# Fitting a nanobody to a bacterial ferredoxin domain

A protein surface that mixes leucine and tryptophan with lysine and glutamate poses a chemical problem: how do we cover the greasy parts without stranding polar groups away from water? Our example is a largely helical site on a bacterial (2Fe-2S) ferredoxin domain-containing protein. Every structure and binding outcome here is computed rather than measured.

Here is the target: MGKKLYDVAMVLVDSQTCKVAVFVCVNDRQTERASCAKVGGLEFYQQLKEKVKTLGLYNTHWITRTGCLGFCNSVGTTVAVFKKGQDPIWYNEVKMEHLETIWKEITS

And here is our starting nanobody: QVQLQESGGGLVQAGGSLRLSCAASGSIDSDYAMGWYRQAPGKQRELVAVIYNDIINYADSVKGRFTISRDNAKNTVYLQMDSLRPEDTAVYYCNAFNLIYPEYNYWGQGTQVTVSS

Modelled complex:
């Protein structure tokens, strides 16, 4: 009687093309409490995503919207930037006025 | 205000080469992506190549055959097109797009590239 192998119903994906992964909190609590959605997280995400799309960089520059990243507040959203081969950078209280700064970090 | 002028299009035999140039008049700074798009009859305009600071990206269909470059002193972007195929036949448009202020988006009038078999 041969050994049964466990069925592994998942596959590996090749992430070697990813140069930058960016996480933008768009968490929405649906209450009066502070949340990233109430402070413009979704708009910030959309603006980054459109720039990546415009340059055709979606295979190398991954922009991902998320739920809570642990820093929700009433001032601005949270953005985490993970560049291949570098320590991650965490920004908090991010508003639309910071779009240029973060975009330049993502593309440097 | 930016004006873009393409040059270098024409008729070429398959396997041949052309070099397109796009000269920009006006203020182009490091916030601008510059690039080339093409449109064949009955098809949508598609990205061919883009350059933004140190980032360069190509459409899969032209990788290894086309090379984009930029001369910042001349405010000009180039597209070297080698190993041309009939499928590369299109009007080629230069584009300058401000990634910080997206209302600043400029297009040239286009230059025809025709590749005969």
């Amino acid at each position: 009687m041969g050994k049964k192998l466990y069925d592994v119903a998942m596959v590996l994906v090749d992430s070697q093309t990813c140069k930058v992964a960016v996480f933008v909190c768009v968490n929405d609590r649906q209450t009066e409490r502070a949340s990233c959605a109430k402070v413009g997280g979704l708009e910030f995400y959309q603006q980054l995503k459109e720039k990546v799309k415009t340059l055709g960089l979606y295979n190398t520059h991954w922009i991902t919207r998320t739920g809570c990243l642990g820093f929700c507040n009433s001032v601005g959203t949270t953005v985490a930037v993970f560049k291949k081969g570098q320590d991650p950078i965490w920004y908090n209280e991010v508003k639309m006025e910071h779009l240029e700064t973060i975009w330049k970090e993502i593309t440097s | 205000q930016v004006q873009l002028q393409e040059s270098g299009g024409g008729l070429v035999q398959a396997g041949g080469s052309l070099r397109l140039s796009c000269a920009a008049s006006g203020s182009i700074d490091s916030d601008y992506a510059m690039g080339w798009y093409r449109q064949a009859p009955g098809k949508q305009r598609e990205l061919v190549a883009v350059i933004y600071n140190d980032i360069i990206n190509y459409a899969d269909s032209v990788k290894g055959r086309f090379t984009i470059s930029r001369d910042n002193a001349k405010n000009t972007v180039y597209l070297q097109m080698d190993s041309l195929r009939p499928e590369d036949t299109a009007v080629y448009y230069c584009n300058a797009f401000n990634l910080i202020y997206p209302e600043y988006n400029y297009w040239g009038q286009g230059t025809q590239v025709t590749v005969s078999s």

Numbering runs sequentially along each chain, without an antibody scheme. The nanobody's CDR2 loop meets target Leu55, Gly56, Leu57, Trp103 and Thr107. CDR3 shares Leu55 and Trp103 and reaches target Lys51, Thr54 and Glu100, while CDR1 approaches target Lys104. Every mutation is in the nanobody, and we compare each mutant with the baseline, the best design so far.

## CDR2 around target Leu55

We begin with Asn57Trp, which comes out far behind in the prediction. The asparagine hydrogen-bonds to the backbone of target Leu55 and Gly56 and rests against target Leu57. With tryptophan, the model finds no reliable placement for the nanobody, probably because an indole cannot reproduce the small amide's bonding geometry.

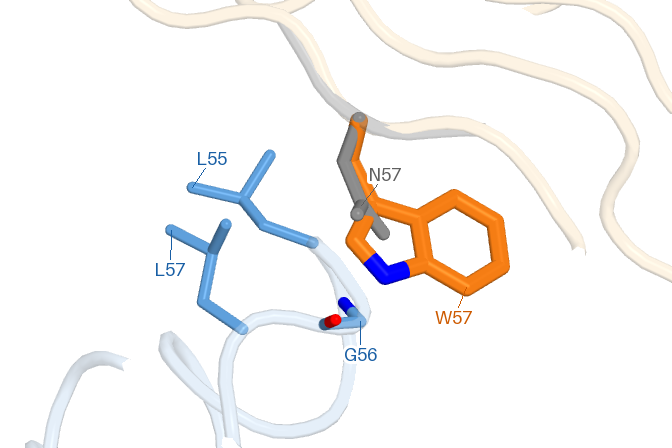
Asn57Trp is laid onto the earlier pose, with the old side chain gray, the new one orange, and target Leu55, Gly56 and Leu57 blue. The close-ups each come from a single predicted structure, whose polar contacts are dashed; the text goes by what most predictions agree on, which may be fewer bonds.

Val50Ala is much less likely to bind, by the model. Valine touches target Leu55, and trimming it leaves the docking uncertain, perhaps by opening a hydrophobic gap.

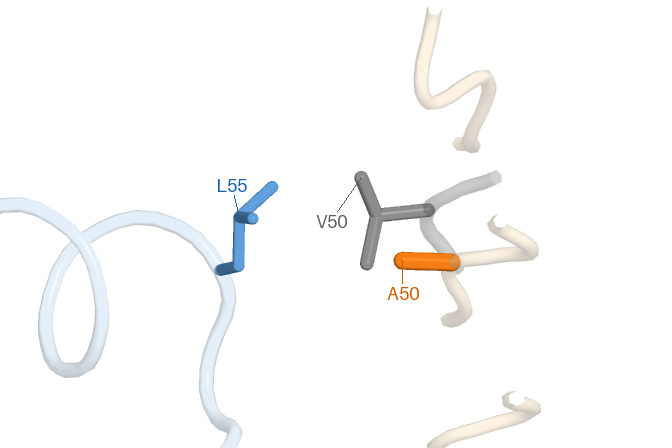
Val50Ala is shown beside target Leu55.

## CDR3 along the helices

Ile100Tyr is predicted to bind more weakly. Isoleucine lies against target Glu100, whereas the tyrosine mutant has no dependable binding geometry. A rigid ring may fit this spot poorly.

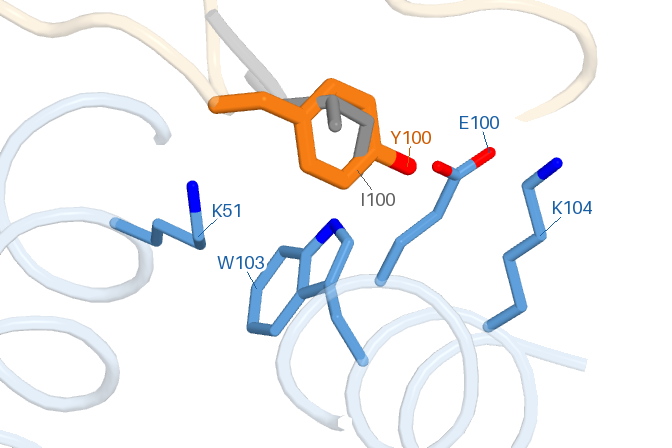
Ile100Tyr appears with target Lys51, Glu100, Trp103 and Lys104.

Next door, Tyr101Glu leaves the prediction about level, so we keep tyrosine. It only grazes target Glu100, and glutamate makes no lasting contact, which suggests a peripheral position.

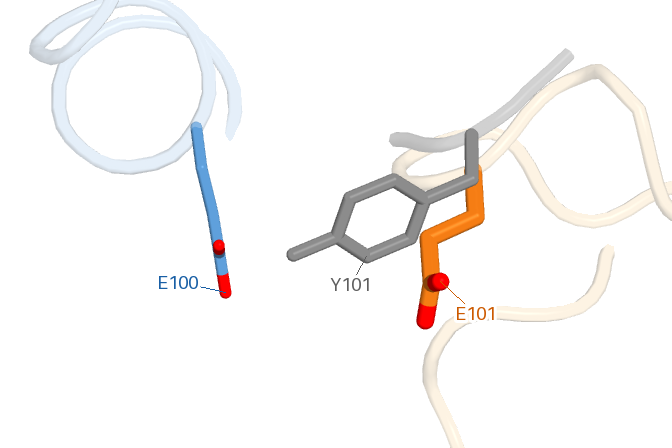
Tyr101Glu is drawn with target Glu100.

Ile100Thr comes out behind in the prediction. Where isoleucine leans on target Glu100, threonine gives no trustworthy complex. It keeps the branched shape but is smaller and more polar, so lost hydrocarbon surface is a plausible cause.

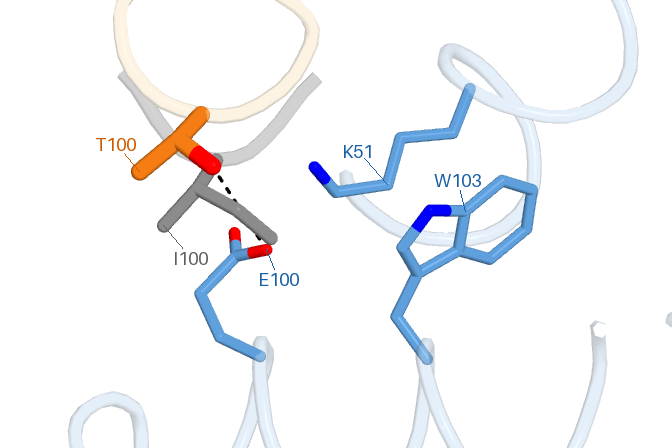
Ile100Thr is shown with target Lys51, Glu100 and Trp103.

By the model, Leu99Gly is less likely to bind. The leucine nestles among target Lys51, Leu55 and Trp103, and its backbone hydrogen-bonds to that lysine. The glycine mutant cannot be placed with confidence. Glycine could in principle keep the backbone bond, so the missing side chain or a floppier loop may be responsible.

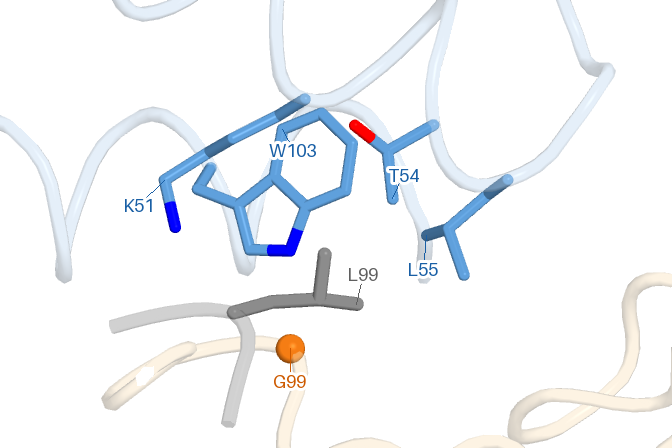
Leu99Gly appears among target Lys51, Thr54, Leu55 and Trp103.

Phe97Lys is predicted to bind about as well as the baseline, and phenylalanine stays. Ring packing on target Thr54 gives way to a hydrogen bond with it and a salt bridge to target Glu50. Meanwhile, nanobody Asp31 loses its salt bridge to target Lys104, and nanobody Tyr52 loses its hydrogen bond to target Trp103 and its contact with Thr107. The gains and losses seem to cancel.

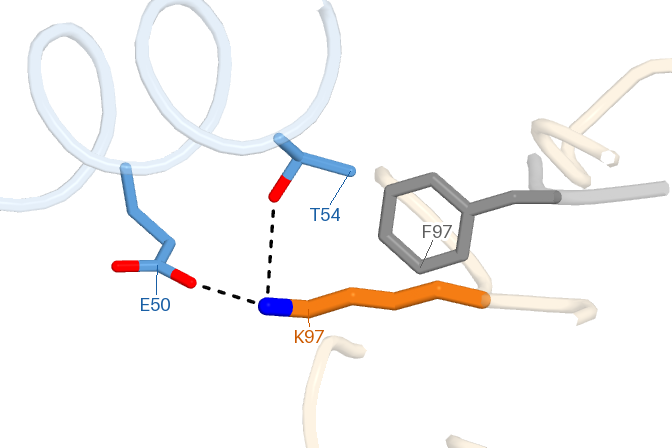
Phe97Lys is drawn with target Glu50 and Thr54.

## CDR2 between target Leu57 and Trp103

Tyr52Thr is predicted to bind far more weakly. Tyrosine spans target Leu55, Trp103 and Thr107 and hydrogen-bonds to the tryptophan. Threonine is presumably too short to bridge them, and no convincing arrangement emerges.

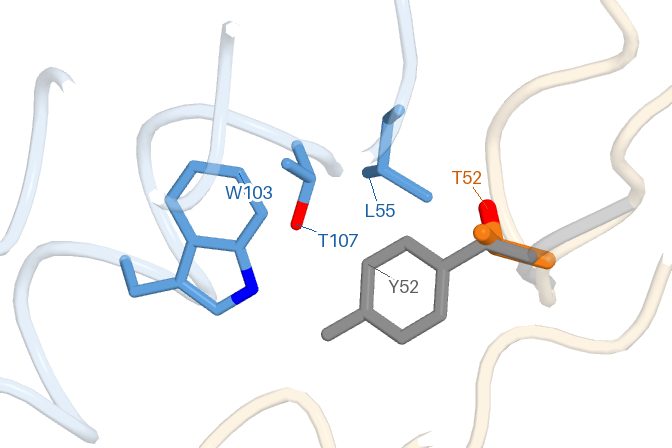
Tyr52Thr is overlaid on the earlier pose with target Leu55, Trp103 and Thr107.

Asn57Asp falls far behind in the prediction. Aspartate has nearly the shape of asparagine, yet the docking becomes unreliable. Its charged side chain cannot donate a hydrogen bond. Together with the tryptophan mutant, this suggests that the backbone of target Leu55 and Gly56 wants a compact, neutral donor.

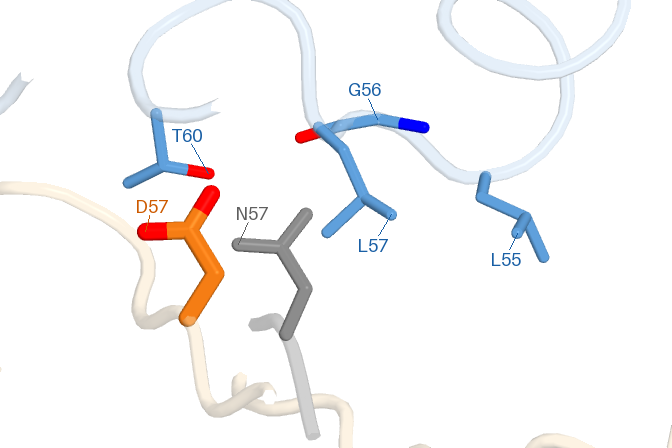
Asn57Asp appears with target Leu55, Gly56, Leu57 and Thr60.

Ile55Leu is predicted to bind more tightly and becomes our baseline. Isoleucine touches target Leu57 and Thr107; leucine keeps Thr107 and, in this structure, meets target His61 instead of Leu57. The two side chains are isomers, so moving the branch outward probably improves the fit.

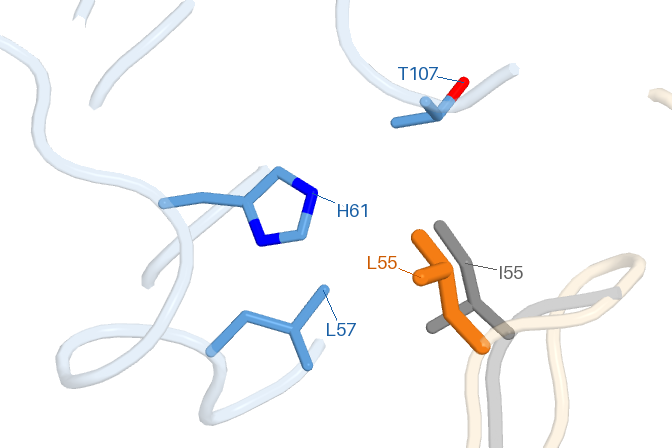
Ile55Leu is shown with target Leu57, His61 and Thr107.

## The hydrophobic patch and its charged rim

With Ile100Met, predicted binding is essentially unchanged, and we retain isoleucine. Methionine keeps the contact with target Glu100 and adds target Lys51 and Leu99, but the nanobody's own Leu99 loses touch with target Trp103. A flexible nonpolar chain seems tolerated here, without a net benefit.

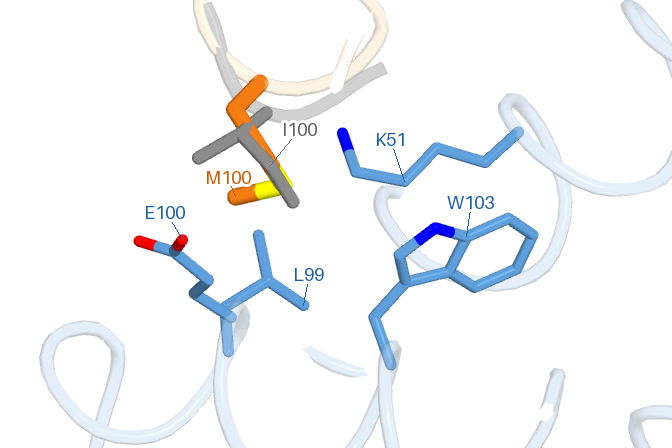
Ile100Met appears among target Lys51, Leu99, Glu100 and Trp103.

Val50Ile comes out ahead in the prediction, and we carry it forward. Both side chains rest on target Leu55, while nanobody Leu99 gains target Thr54 and loses Trp103. Recalling the alanine mutant, we can infer that extra hydrocarbon fills this space better.

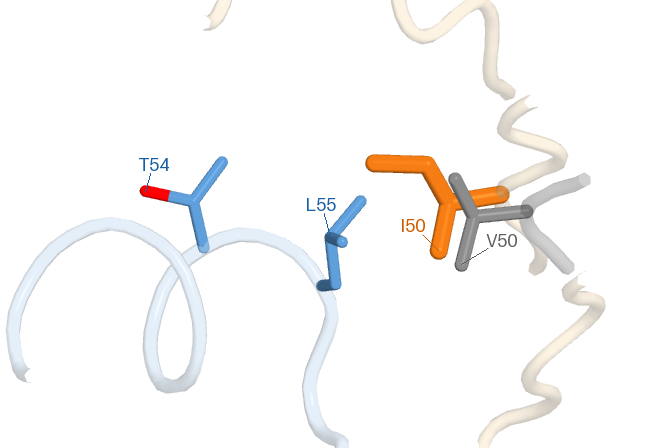
Val50Ile is drawn beside target Thr54 and Leu55.

Leu55Thr makes binding much less likely, by the model. In the current baseline, nanobody Leu55 lies against target Leu57 and Thr107. Threonine yields no settled complex, plausibly because it is too short and polar to cover that surface.

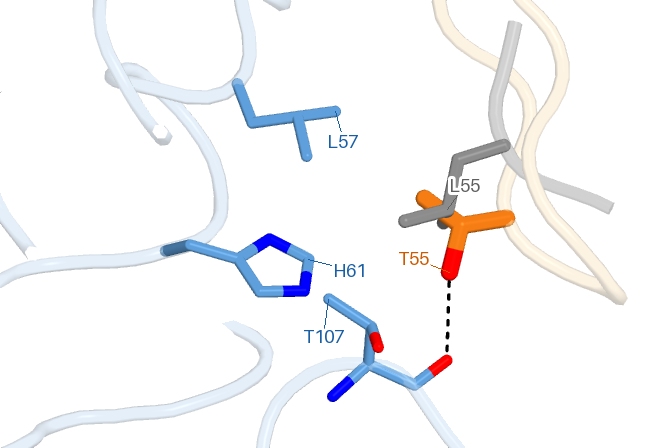
Leu55Thr is shown with target Leu57, His61 and Thr107.

In CDR1, Asp31Ile is predicted to bind more weakly. Aspartate sits near the like charge of target Glu100 but forms a salt bridge with target Lys104, which isoleucine merely touches. Nanobody Ile100 gains contact with target Leu99, yet nanobody Asn57 loses its hydrogen bonds to the target backbone, and nanobody Phe97 leaves target Thr54. The salt bridge may help orient the nanobody, outweighing the nearby repulsion.

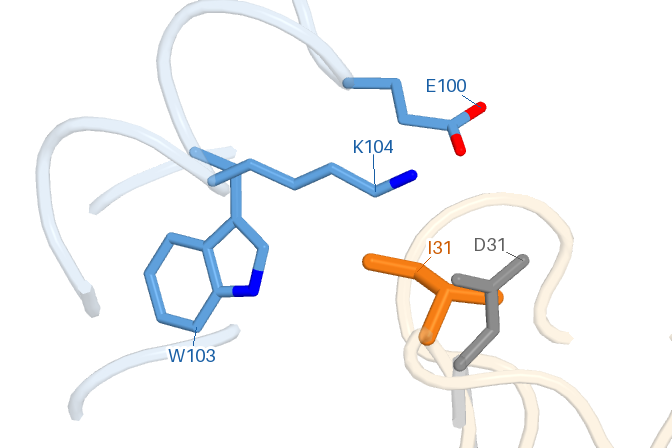
Asp31Ile appears with target Glu100, Trp103 and Lys104.

Leu55Ile, which restores the starting residue, lands far behind in the prediction. Both isomers touch target Leu57 and Thr107, and the only contact lost is nanobody Asn57 packing against target Gly56. The direction agrees with our earlier swap, but the contacts do not explain so large a drop.

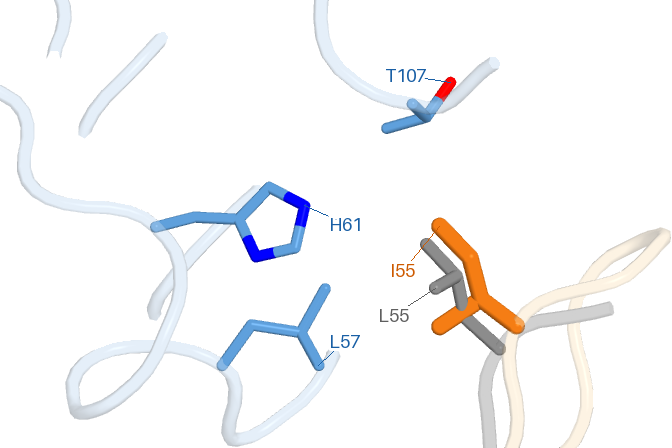
Leu55Ile is drawn with target Leu57, His61 and Thr107.

## Where the loops converge on target Leu55

For Leu99Tyr, the model predicts much weaker binding. The baseline leucine fits against target Lys51, Thr54 and Leu55, while the tyrosine mutant has no credible placement. Its broad, stiff ring may crowd the helix.

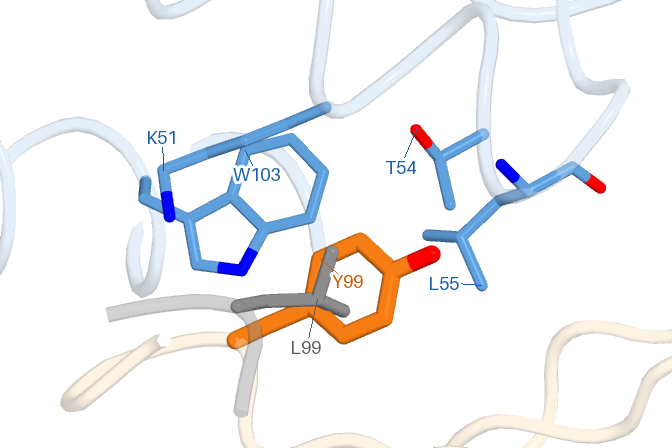
Leu99Tyr is shown among target Lys51, Thr54, Leu55 and Trp103.

Tyr52Leu is far less likely to bind, according to the model. Leucine offers neither the hydrogen bond to target Trp103 nor a flat ring reaching target Leu55 and Thr107, and the complex is left unresolved. Since threonine also fares badly, ring and hydroxyl may both matter, though neither mutant separates them.

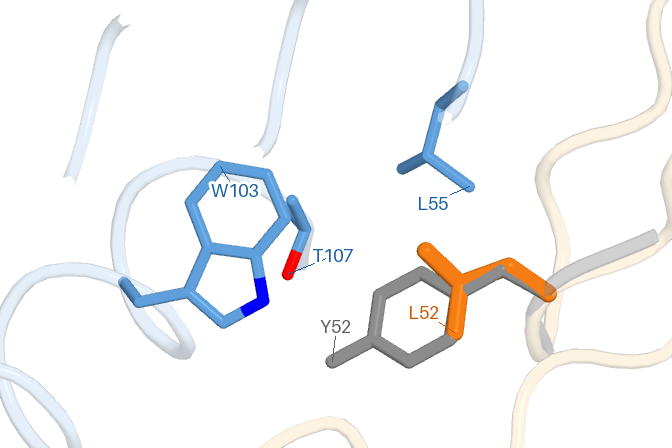
Tyr52Leu is overlaid on the earlier pose with target Leu55, Trp103 and Thr107.

Ala33Ile trails the baseline by a wide margin in the prediction. This CDR1 alanine just brushes target Leu55, and isoleucine leaves the docking in doubt. A light contact need not mean spare room, and the larger side chain probably crowds its neighbours.

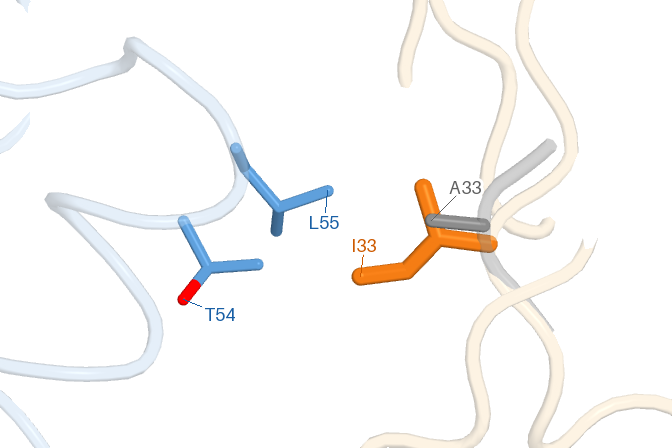
Ala33Ile appears beside target Thr54 and Leu55.

Leu99Met is predicted to bind more tightly and joins the baseline. Methionine keeps the backbone hydrogen bond to target Lys51 and the packing on Lys51, Thr54 and Leu55, and it recovers target Trp103. Nanobody Ile100 also gains contact with target Lys104. An unbranched, flexible chain may follow a contour that glycine leaves empty and tyrosine cannot fit.

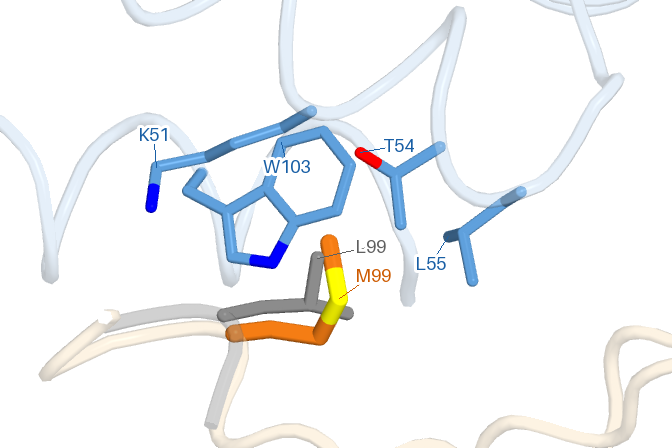
Leu99Met is drawn with target Lys51, Thr54, Leu55 and Trp103.

## The whole interface

Our best design carries Val50Ile, Ile55Leu and Leu99Met: QVQLQESGGGLVQAGGSLRLSCAASGSIDSDYAMGWYRQAPGKQRELVAIIYNDLINYADSVKGRFTISRDNAKNTVYLQMDSLRPEDTAVYYCNAFNMIYPEYNYWGQGTQVTVSS

It comes out far ahead of the start in the prediction, although confidence in its modelled interface is only moderate.

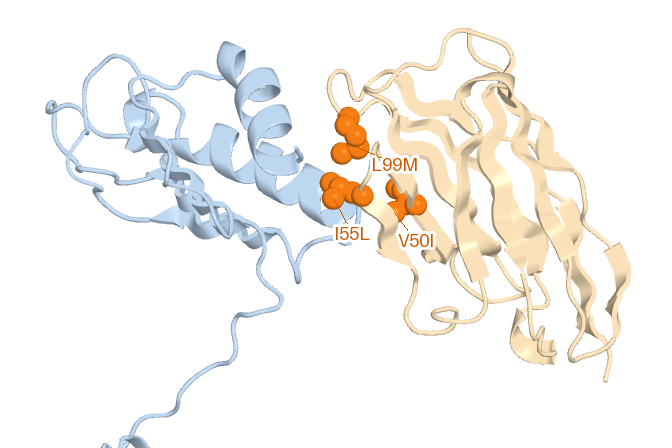
The final complex shows the target in pale blue and the nanobody in pale orange, with side chains that differ from the start as orange spheres.

So what does this target want? The predictions favor closely fitted nonpolar side chains on the nanobody: isoleucine at 50 against target Leu55, leucine at 55 against target Leu57 and Thr107, and methionine at 99 reaching from target Lys51 to Trp103. They also favor specific polar partners: Tyr52 for target Trp103, Asn57 for the target's backbone, and Asp31 for target Lys104.

The nanobody has more latitude at 97, where lysine matches phenylalanine, at 100, where methionine matches isoleucine, and at 101, where glutamate matches tyrosine. The predictions argue against bulk at 33, aromatic rings at 57, 99 or 100, a negative charge at 57, and smaller side chains at 50, 52, 55, 99 or 100. Above all, they favor small adjustments of hydrophobic shape that leave the polar contacts intact.